Biochemist: The surface in question is a largely helical face of the CHAD domain-containing protein from Chthonomonas, where a hydrophobic patch lies beside a cluster of arginines. A 77-residue minibinder covers it.

The target sequence is: MTDNQTHRPRDACTFAAQALAHRLSRMLSYFDGVLNGKDPEAVHQMRVWSRRARVVFELFANCFDEKDFKELSKELRRITRALREARDLDVMLERLQREQESLPTSQRAGIQQLCEQLTQRRAQKQREVAATLTRFEAQRVKERFEKLLAPYGATLKLRTSQKIPKNGHGKGKPTPP

The starting binder is: QKRAAKAAEAFQKAISTGNEKVAEKLLSILEDSEGEYSREELKEMVNKVLKENGDDDDDEDEGELDIEDIVDFILNF

Predicted starting complex, target first:
Amino acid sequence: MTDNQTHRPRDACTFAAQALAHRLSRMLSYFDGVLNGKDPEAVHQMRVWSRRARVVFELFANCFDEKDFKELSKELRRITRALREARDLDVMLERLQREQESLPTSQRAGIQQLCEQLTQRRAQKQREVAATLTRFEAQRVKERFEKLLAPYGATLKLRTSQKIPKNGHGKGKPTPP
Amino acid sequence: QKRAAKAAEAFQKAISTGNEKVAEKLLSILEDSEGEYSREELKEMVNKVLKENGDDDDDEDEGELDIEDIVDFILNF
Repeated sequence: MTDNQTHRPRDACTFAAQALAHRLSRMLSYFDGVLNGKDPEAVHQMRVWSRRARVVFELFANCFDEKDFKELSKELRRITRALREARDLDVMLERLQREQESLPTSQRAGIQQLCEQLTQRRAQKQREVAATLTRFEAQRVKERFEKLLAPYGATLKLRTSQKIPKNGHGKGKPTPP
Repeated sequence: QKRAAKAAEAFQKAISTGNEKVAEKLLSILEDSEGEYSREELKEMVNKVLKENGDDDDDEDEGELDIEDIVDFILNF
């Protein structure tokens, strides 16, 4: 139980499971920010970490049950794909806004019209992103990963950046001894 | 297919026989590449990771890592 500190990489599958758990945990920490729809950085980061999780998962596919791997890697690909399209639009909008600043005012109308079109497409993509994330929860993908990782001792960490848990919300209810 | 399996084994071998620092750096190369790098660029990056760990001039002692197969895996991932 206590002999894992002096080993060089002991077991490739144990390494893979820990690396996957880390990347999935980072990905999931951006979940609420992406659902909010007002945080392009959360979209960017969730896409990055979803791809990094996919890299590890696919590289070490032989460490995991074949059916589980095929199903769960499809779920991760859905996340990455949905976020990629939203990210591409966010990047295009940011670039156009910067280029508009370098143009004379008389020449900005065309860029402004394009920005409006891309903003409408981004809003449409936000609905697709939200549907993808809602499906991720409905399919219990997080829990399925937790089961997959458990034999290796790897766990998903819960890191919610800003969550207000609502418990006994009445104030002044001190618990007597 | 046979070539892809051989490439995956080479990358996994590099991960399992290298120290944790090597393993993390190789993963970082794979994670960040997304088709952005040429074969020659990847060979340089992989070689640098393997050499920068200082004590790895003993390739011939510990079962030589196949850099071409490692790079093949990254390119085809």

How do they meet?

Structural biologist: All structures and outcomes here are computed, not measured. Binder F11, I15, A23, L27, L30, F73 and F77 cover the patch formed by target F15, V55, V56, L59 and F60. Binder E31, D32 and E34 face the arginines. Each variant is built on and compared with the template, meaning the best design so far.

Biochemist: Does E20A+E31L+E34M strengthen the binder's hold on the target?

Structural biologist: No, predicted binding gets weaker. Binder E31, on helix 2, forms a salt bridge with target R23, loop residue E34 pairs with target R47 and R51, and E20 grazes target R10. The variant has no reliable placement, plausibly because nonpolar side chains cannot balance those positive charges.

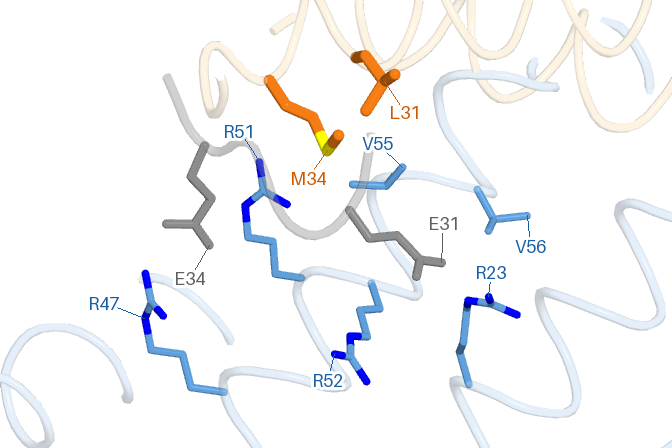
E31L and E34M near target R23, R47 and R51, with old side chains gray, new ones orange and target residues blue. Each close-up shows one of several predicted models, with close polar atoms joined by dashes; the text counts only contacts that most of the models share.

Biochemist: Is I15F+E20I+E31H a gain or a loss for binding, in your view?

Structural biologist: A loss, by prediction. Binder I15, on helix 1, rests against target F15 and F60, where phenylalanine may be too bulky. The other replacements remove negative charge near target R10 and R23. The new contacts are uncertain, so either effect could matter.

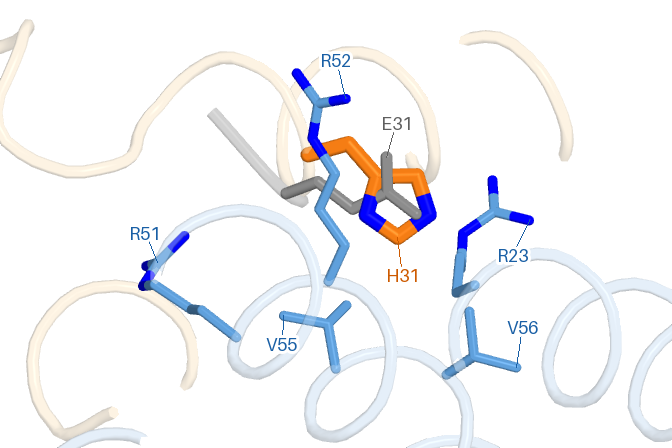
E31H with target R23, R51 and R52.

Biochemist: Is binding preserved, improved or reduced following L27Y+E31L+F77Y?

Structural biologist: Reduced, in the model. Binder L27 fits against target F15 and V56, and the terminal F77 against target V55 and E58. No dependable pose emerges. The tyrosines add bulk and hydroxyls that may fit poorly, while leucine cannot keep the salt bridge of binder E31.

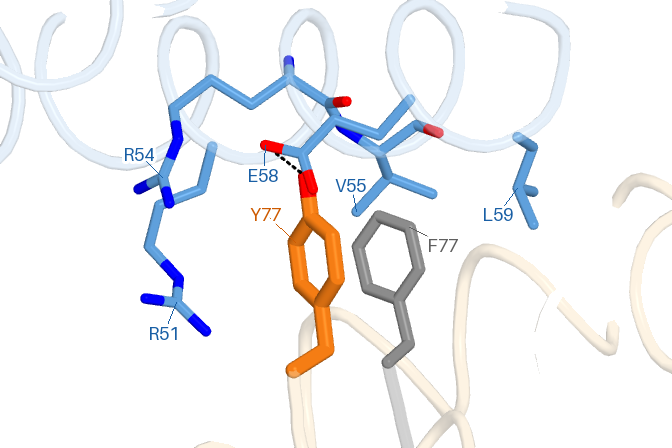
F77Y beside target R54, V55 and E58.

Biochemist: Should F11K+E20H+F77L be considered a gain-of-binding variant?

Structural biologist: No, it is predicted to lose binding. Binder F11, on helix 1, covers target L59, an unfavorable neighbor for a charged lysine. Binder position 77 also loses its ring and position 20 its acid. With the complex unresolved, poorer hydrophobic coverage is only an inference.

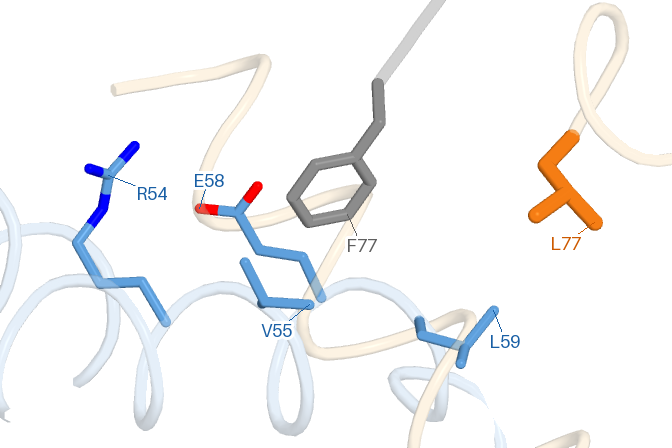
F77L beside target V55, E58 and L59.

Biochemist: Does Q12T+F77W bind the target more tightly than the template does?

Structural biologist: Yes, more tightly by prediction, and it becomes the template. Binder Q12 touches target F60 and hydrogen-bonds to N62; threonine instead meets target A12. At the binder's terminus, tryptophan keeps the contacts with target V55 and E58, reaches R51 and R54, and hydrogen-bonds to E58. Its broad ring suits arginine side chains, and its NH can donate to a carboxylate. Meanwhile, binder F11 gains target F60, and binder I15 shifts from target F60 to A12. Neither replacement can take sole credit.

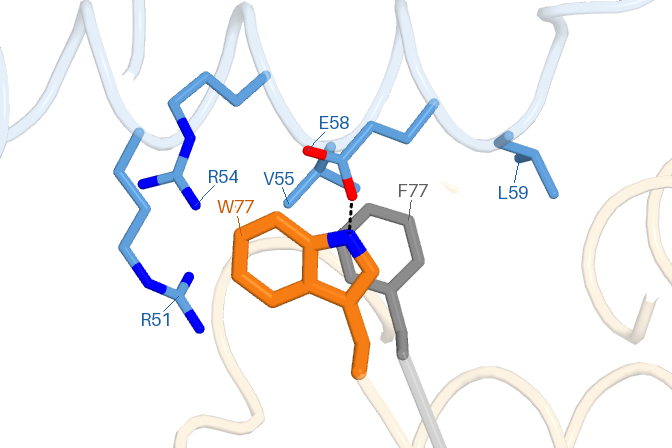
F77W among target R51, R54, V55 and E58.

Biochemist: Does I15V+E31N strengthen binding?

Structural biologist: No, computed binding gets much weaker. Binder I15 now lies against target D11, A12 and F15. Binder E31, besides pairing with target R23, touches R52 and V55 and makes a backbone hydrogen bond with R51. The variant cannot be placed reliably; both side chains may fall short, and asparagine lacks the charge.

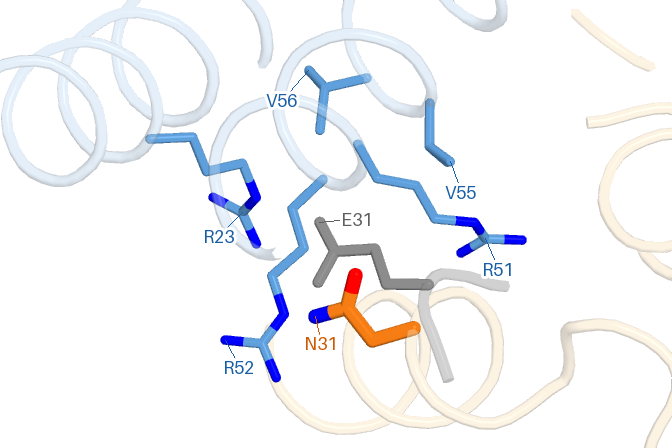
E31N with target R23, R51, R52 and V55.

Biochemist: Is A8G+E31N+E60P a gain or a loss?

Structural biologist: A large predicted loss. Binder A8 touches target F60, while binder E60, in helix 4, has no lasting target contact. The bound arrangement is uncertain. Glycine and proline can both destabilize helices, which could compound the removal of charge at binder position 31.

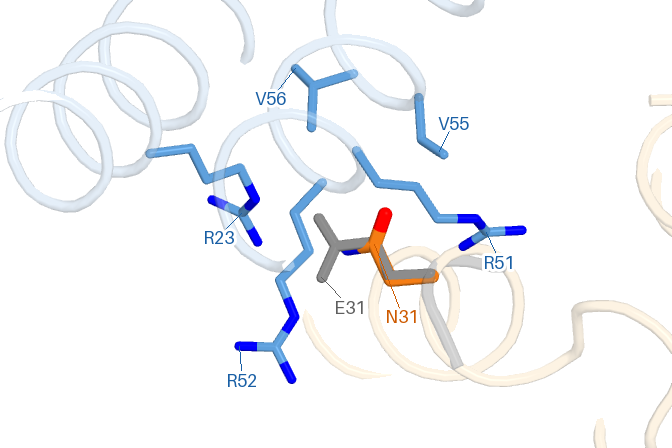
E31N near target R23, V55 and V56.

Biochemist: Is binding preserved, improved or reduced after F11L+L30T+F73N?

Structural biologist: The prediction is reduced binding. Binder F11 covers target L59 and F60, binder L30 meets V55, and binder F73, from helix 4, also meets L59. Smaller or more polar side chains probably cover this greasy patch less well, though no trustworthy pose shows how.

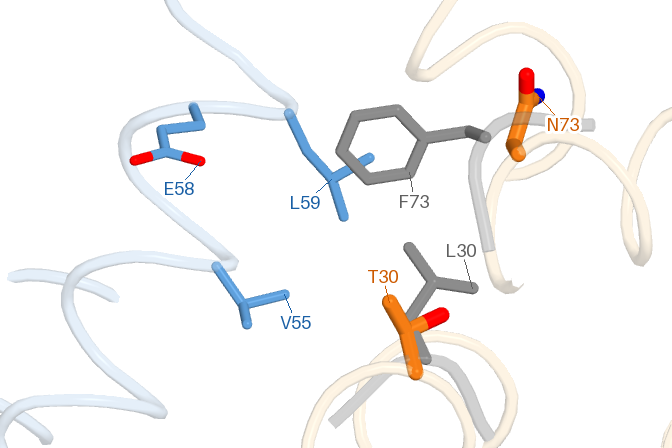
L30T and F73N with target V55, E58 and L59.

Biochemist: Should E20A+E31N count as gaining binding?

Structural biologist: No, it loses heavily in the model. In this template binder E20 leans on target F15, and E31 pairs with target R23. The new contacts are undetermined, but shortening and neutralizing both side chains could cost packing as well as attraction to a basic surface.

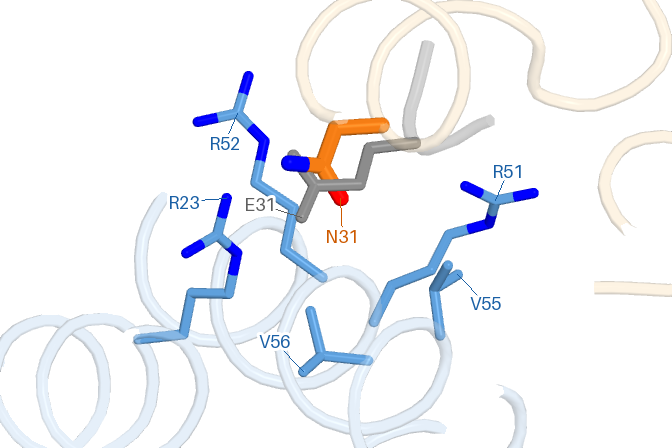
E31N alongside target R23, R51 and R52.

Biochemist: Does F11H+E31D bind more tightly than the template?

Structural biologist: No, it is expected to bind far less tightly. Aspartate keeps the charge of binder E31 but is a carbon shorter, so it may not reach target R23. Histidine is also a more polar partner than phenylalanine for target L59 and F60. No clear pose results, and either replacement could be responsible.

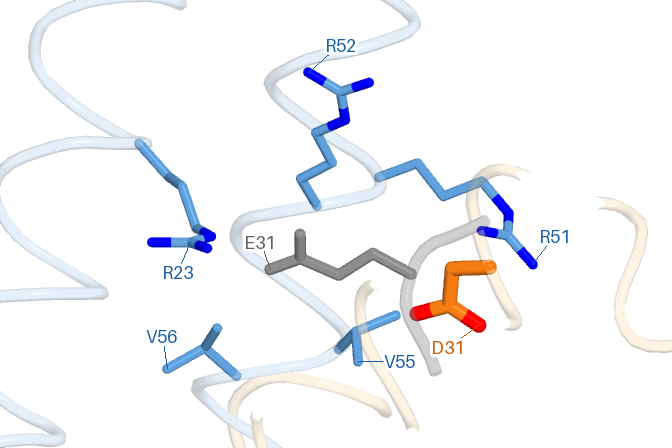
E31D with target R23, R52 and V55.

Biochemist: Does A23E+W77Q strengthen the hold on the target?

Structural biologist: No, modelled binding weakens sharply. Binder A23, on helix 2, sits against target F15, where a larger, charged glutamate may not fit. Glutamine at binder position 77 can hydrogen-bond but has no ring to spread across target R51, R54 and V55. Its actual contacts remain unresolved.

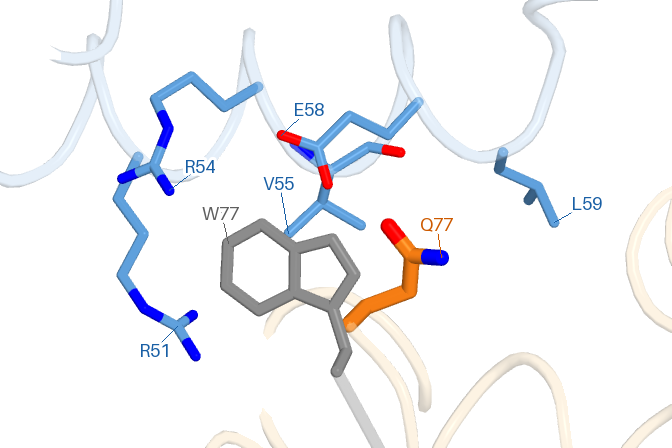
W77Q among target R51, R54, V55 and E58.

Biochemist: Would you call I15L+E31Q a gain or a loss?

Structural biologist: A large loss, as computed. Glutamine has the length of binder E31 but no charge for target R23, and leucine branches differently from isoleucine beside target A12 and F15. The variant finds no convincing position, suggesting that similar size is not enough at one or both sites.

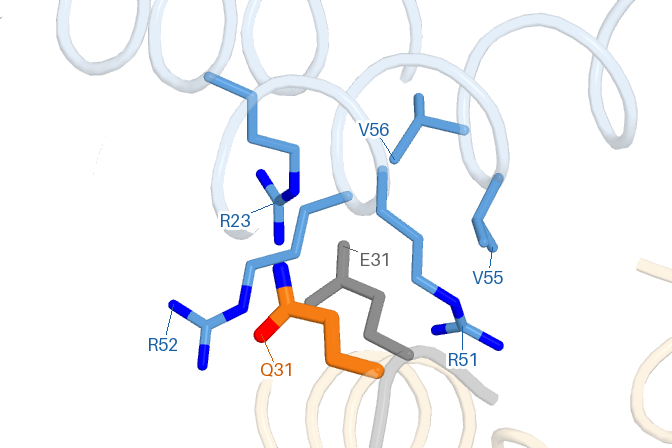
E31Q near target R23, R51 and R52.

Biochemist: Is binding preserved, improved or reduced following A8G+L30I+G63I?

Structural biologist: Greatly improved in the prediction, so this becomes the template. Binder A8 rests on target F60, whereas glycine only brushes L59. Binder I30 meets target V55 just as leucine does, and binder position 63, in helix 4, has no persistent target contact either way. Binder I15 regains target F60, while binder E34 loses its salt bridge to R51. The helices may settle differently, but these contacts don't explain so large a gain or single out a replacement.

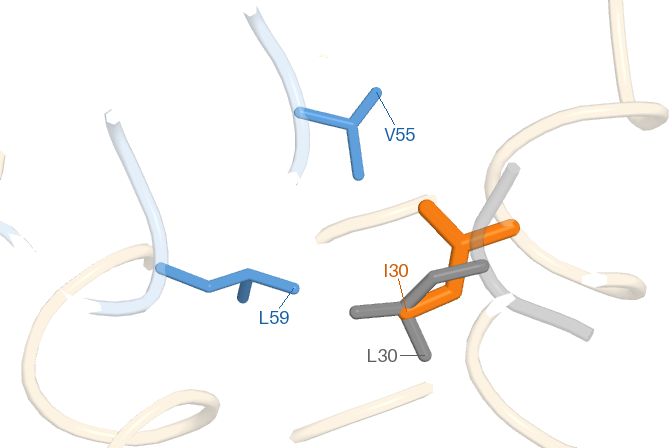
L30I beside target V55 and L59.

Biochemist: On this template, should I15V+E31N be considered a gain-of-binding variant?

Structural biologist: No, predicted binding again falls steeply. Binder I15 here touches target A12, F15 and F60, and binder E31 still pairs with R23. The shorter side chains give no reliable complex, so the new template apparently cannot compensate for them either.

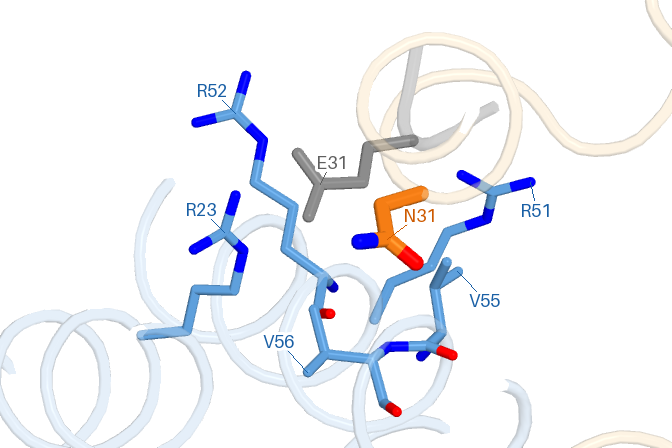
E31N with target R23, R52 and V56.

Biochemist: Does E24T+E31N bind more tightly than the template?

Structural biologist: No, far less tightly in the model. Binder E24, on helix 2, lies against target F15. Threonine is shorter and less favorable in a helix, which may add to the cost of losing the bridge to target R23. Where the variant sits is unclear.

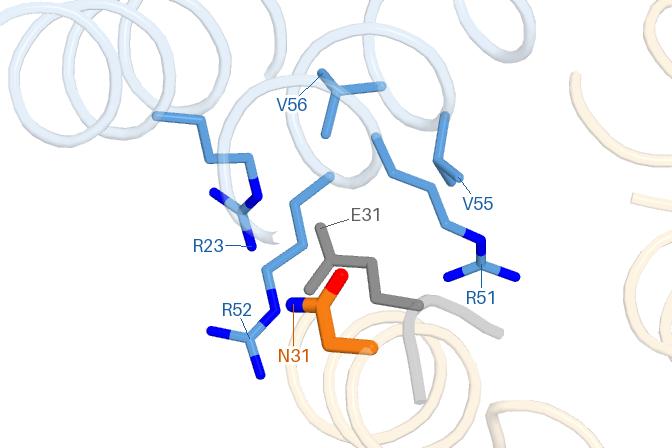
E31N beside target R23, R51 and V55.

Biochemist: Does F11L+E31N+S38T strengthen binding?

Structural biologist: No, binding is predicted to get much weaker. Binder S38 is a loop residue without a stable target contact. Suspicion therefore falls on removing the ring over target L59 and F60 and the charge facing R23, although there is no firm pose to confirm it.

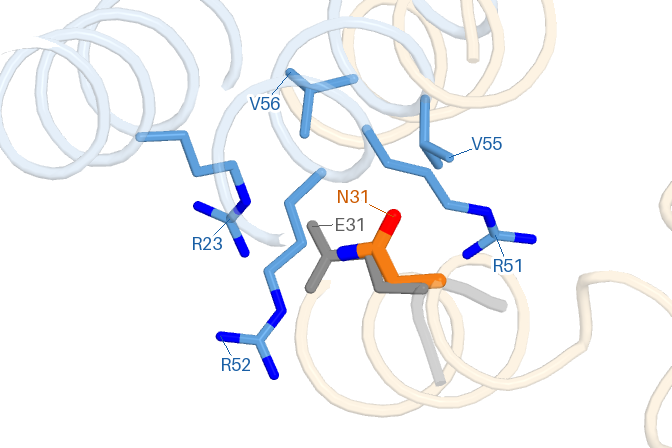
E31N near target R23, R52 and V55.

Biochemist: Is E31Y+E34T+W77E a gain or a loss?

Structural biologist: A large computed loss. It removes the binder acids that pair with target R23 and R47, along with the tryptophan ring. The new geometry is uncertain, but glutamate at binder position 77 could be repelled by target E58 despite the arginines nearby.

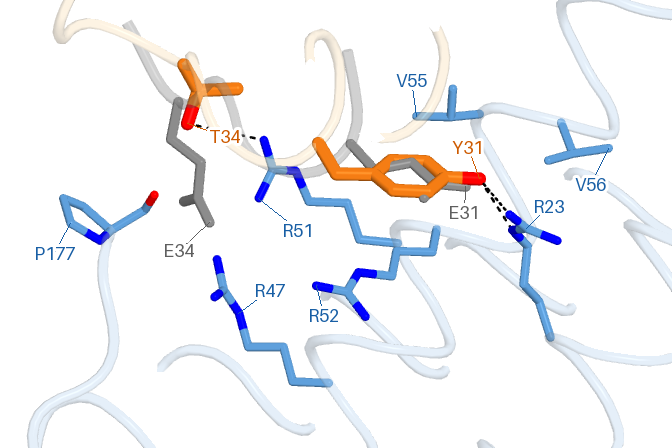
E31Y and E34T with target R23, R47 and R51.

Biochemist: Is binding preserved, improved or reduced after T17I+L27P+E34Q?

Structural biologist: Greatly reduced, by prediction. Binder T17 only skims target P9, but binder L27 sits against target F15 and V56, and proline there probably distorts helix 2. Glutamine also cannot keep the salt bridge from binder E34 to target R47. No credible pose is available to separate these effects.

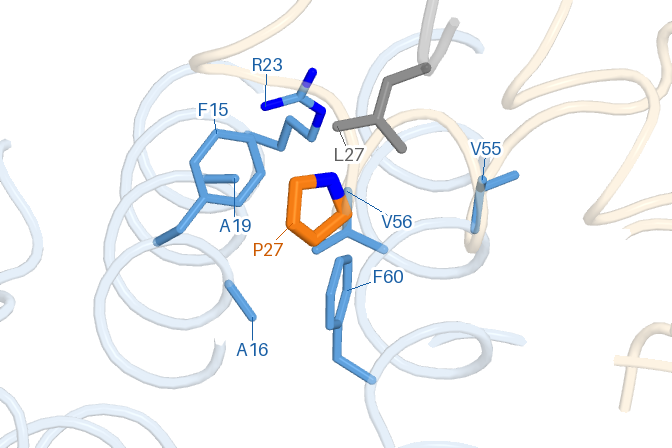
L27P among target F15, A19, V56 and F60.

Biochemist: Which design is best overall?

Structural biologist: The one carrying A8G+Q12T+L30I+G63I+F77W. It is predicted to bind far better than the start, with a confidently modelled interface. In it, binder E20 also forms a salt bridge with target R10 and a hydrogen bond to that residue's backbone.

Its sequence is: QKRAAKAGEAFTKAISTGNEKVAEKLLSIIEDSEGEYSREELKEMVNKVLKENGDDDDDEDEIELDIEDIVDFILNW

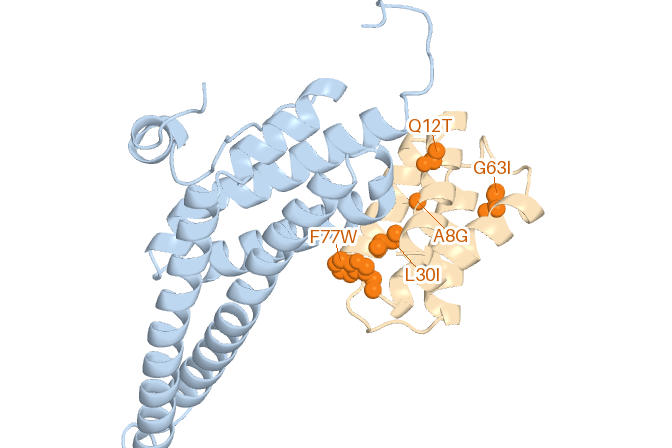
The whole final complex, with the target pale blue, the binder pale orange and side chains that differ from the start as orange spheres.

Biochemist: What does this target want from a binder?

Structural biologist: The predictions favor hydrophobic coverage bordered by acids. Binder F11 and F73 put aromatic rings on target L59, binder I15, L27 and the small A23 surround target F15, and binder I30 covers target V55. At binder position 77 they favor tryptophan, which spans target R51, R54 and V55 and hydrogen-bonds to E58. It arrives together with binder T12, just as G8, I30 and I63 arrive together, so those are best kept as sets.

Binder E20, E31, D32 and E34 pair with target R10, R23, R52 and R47, respectively. Glutamate at position 31 seems to supply both charge and reach: every variant replacing it fares worse, although none changes it alone. The predictions argue against neutralizing or shortening that side chain, putting polar or charged groups in place of the hydrophobic ones, removing the terminal ring, or introducing proline into the helices.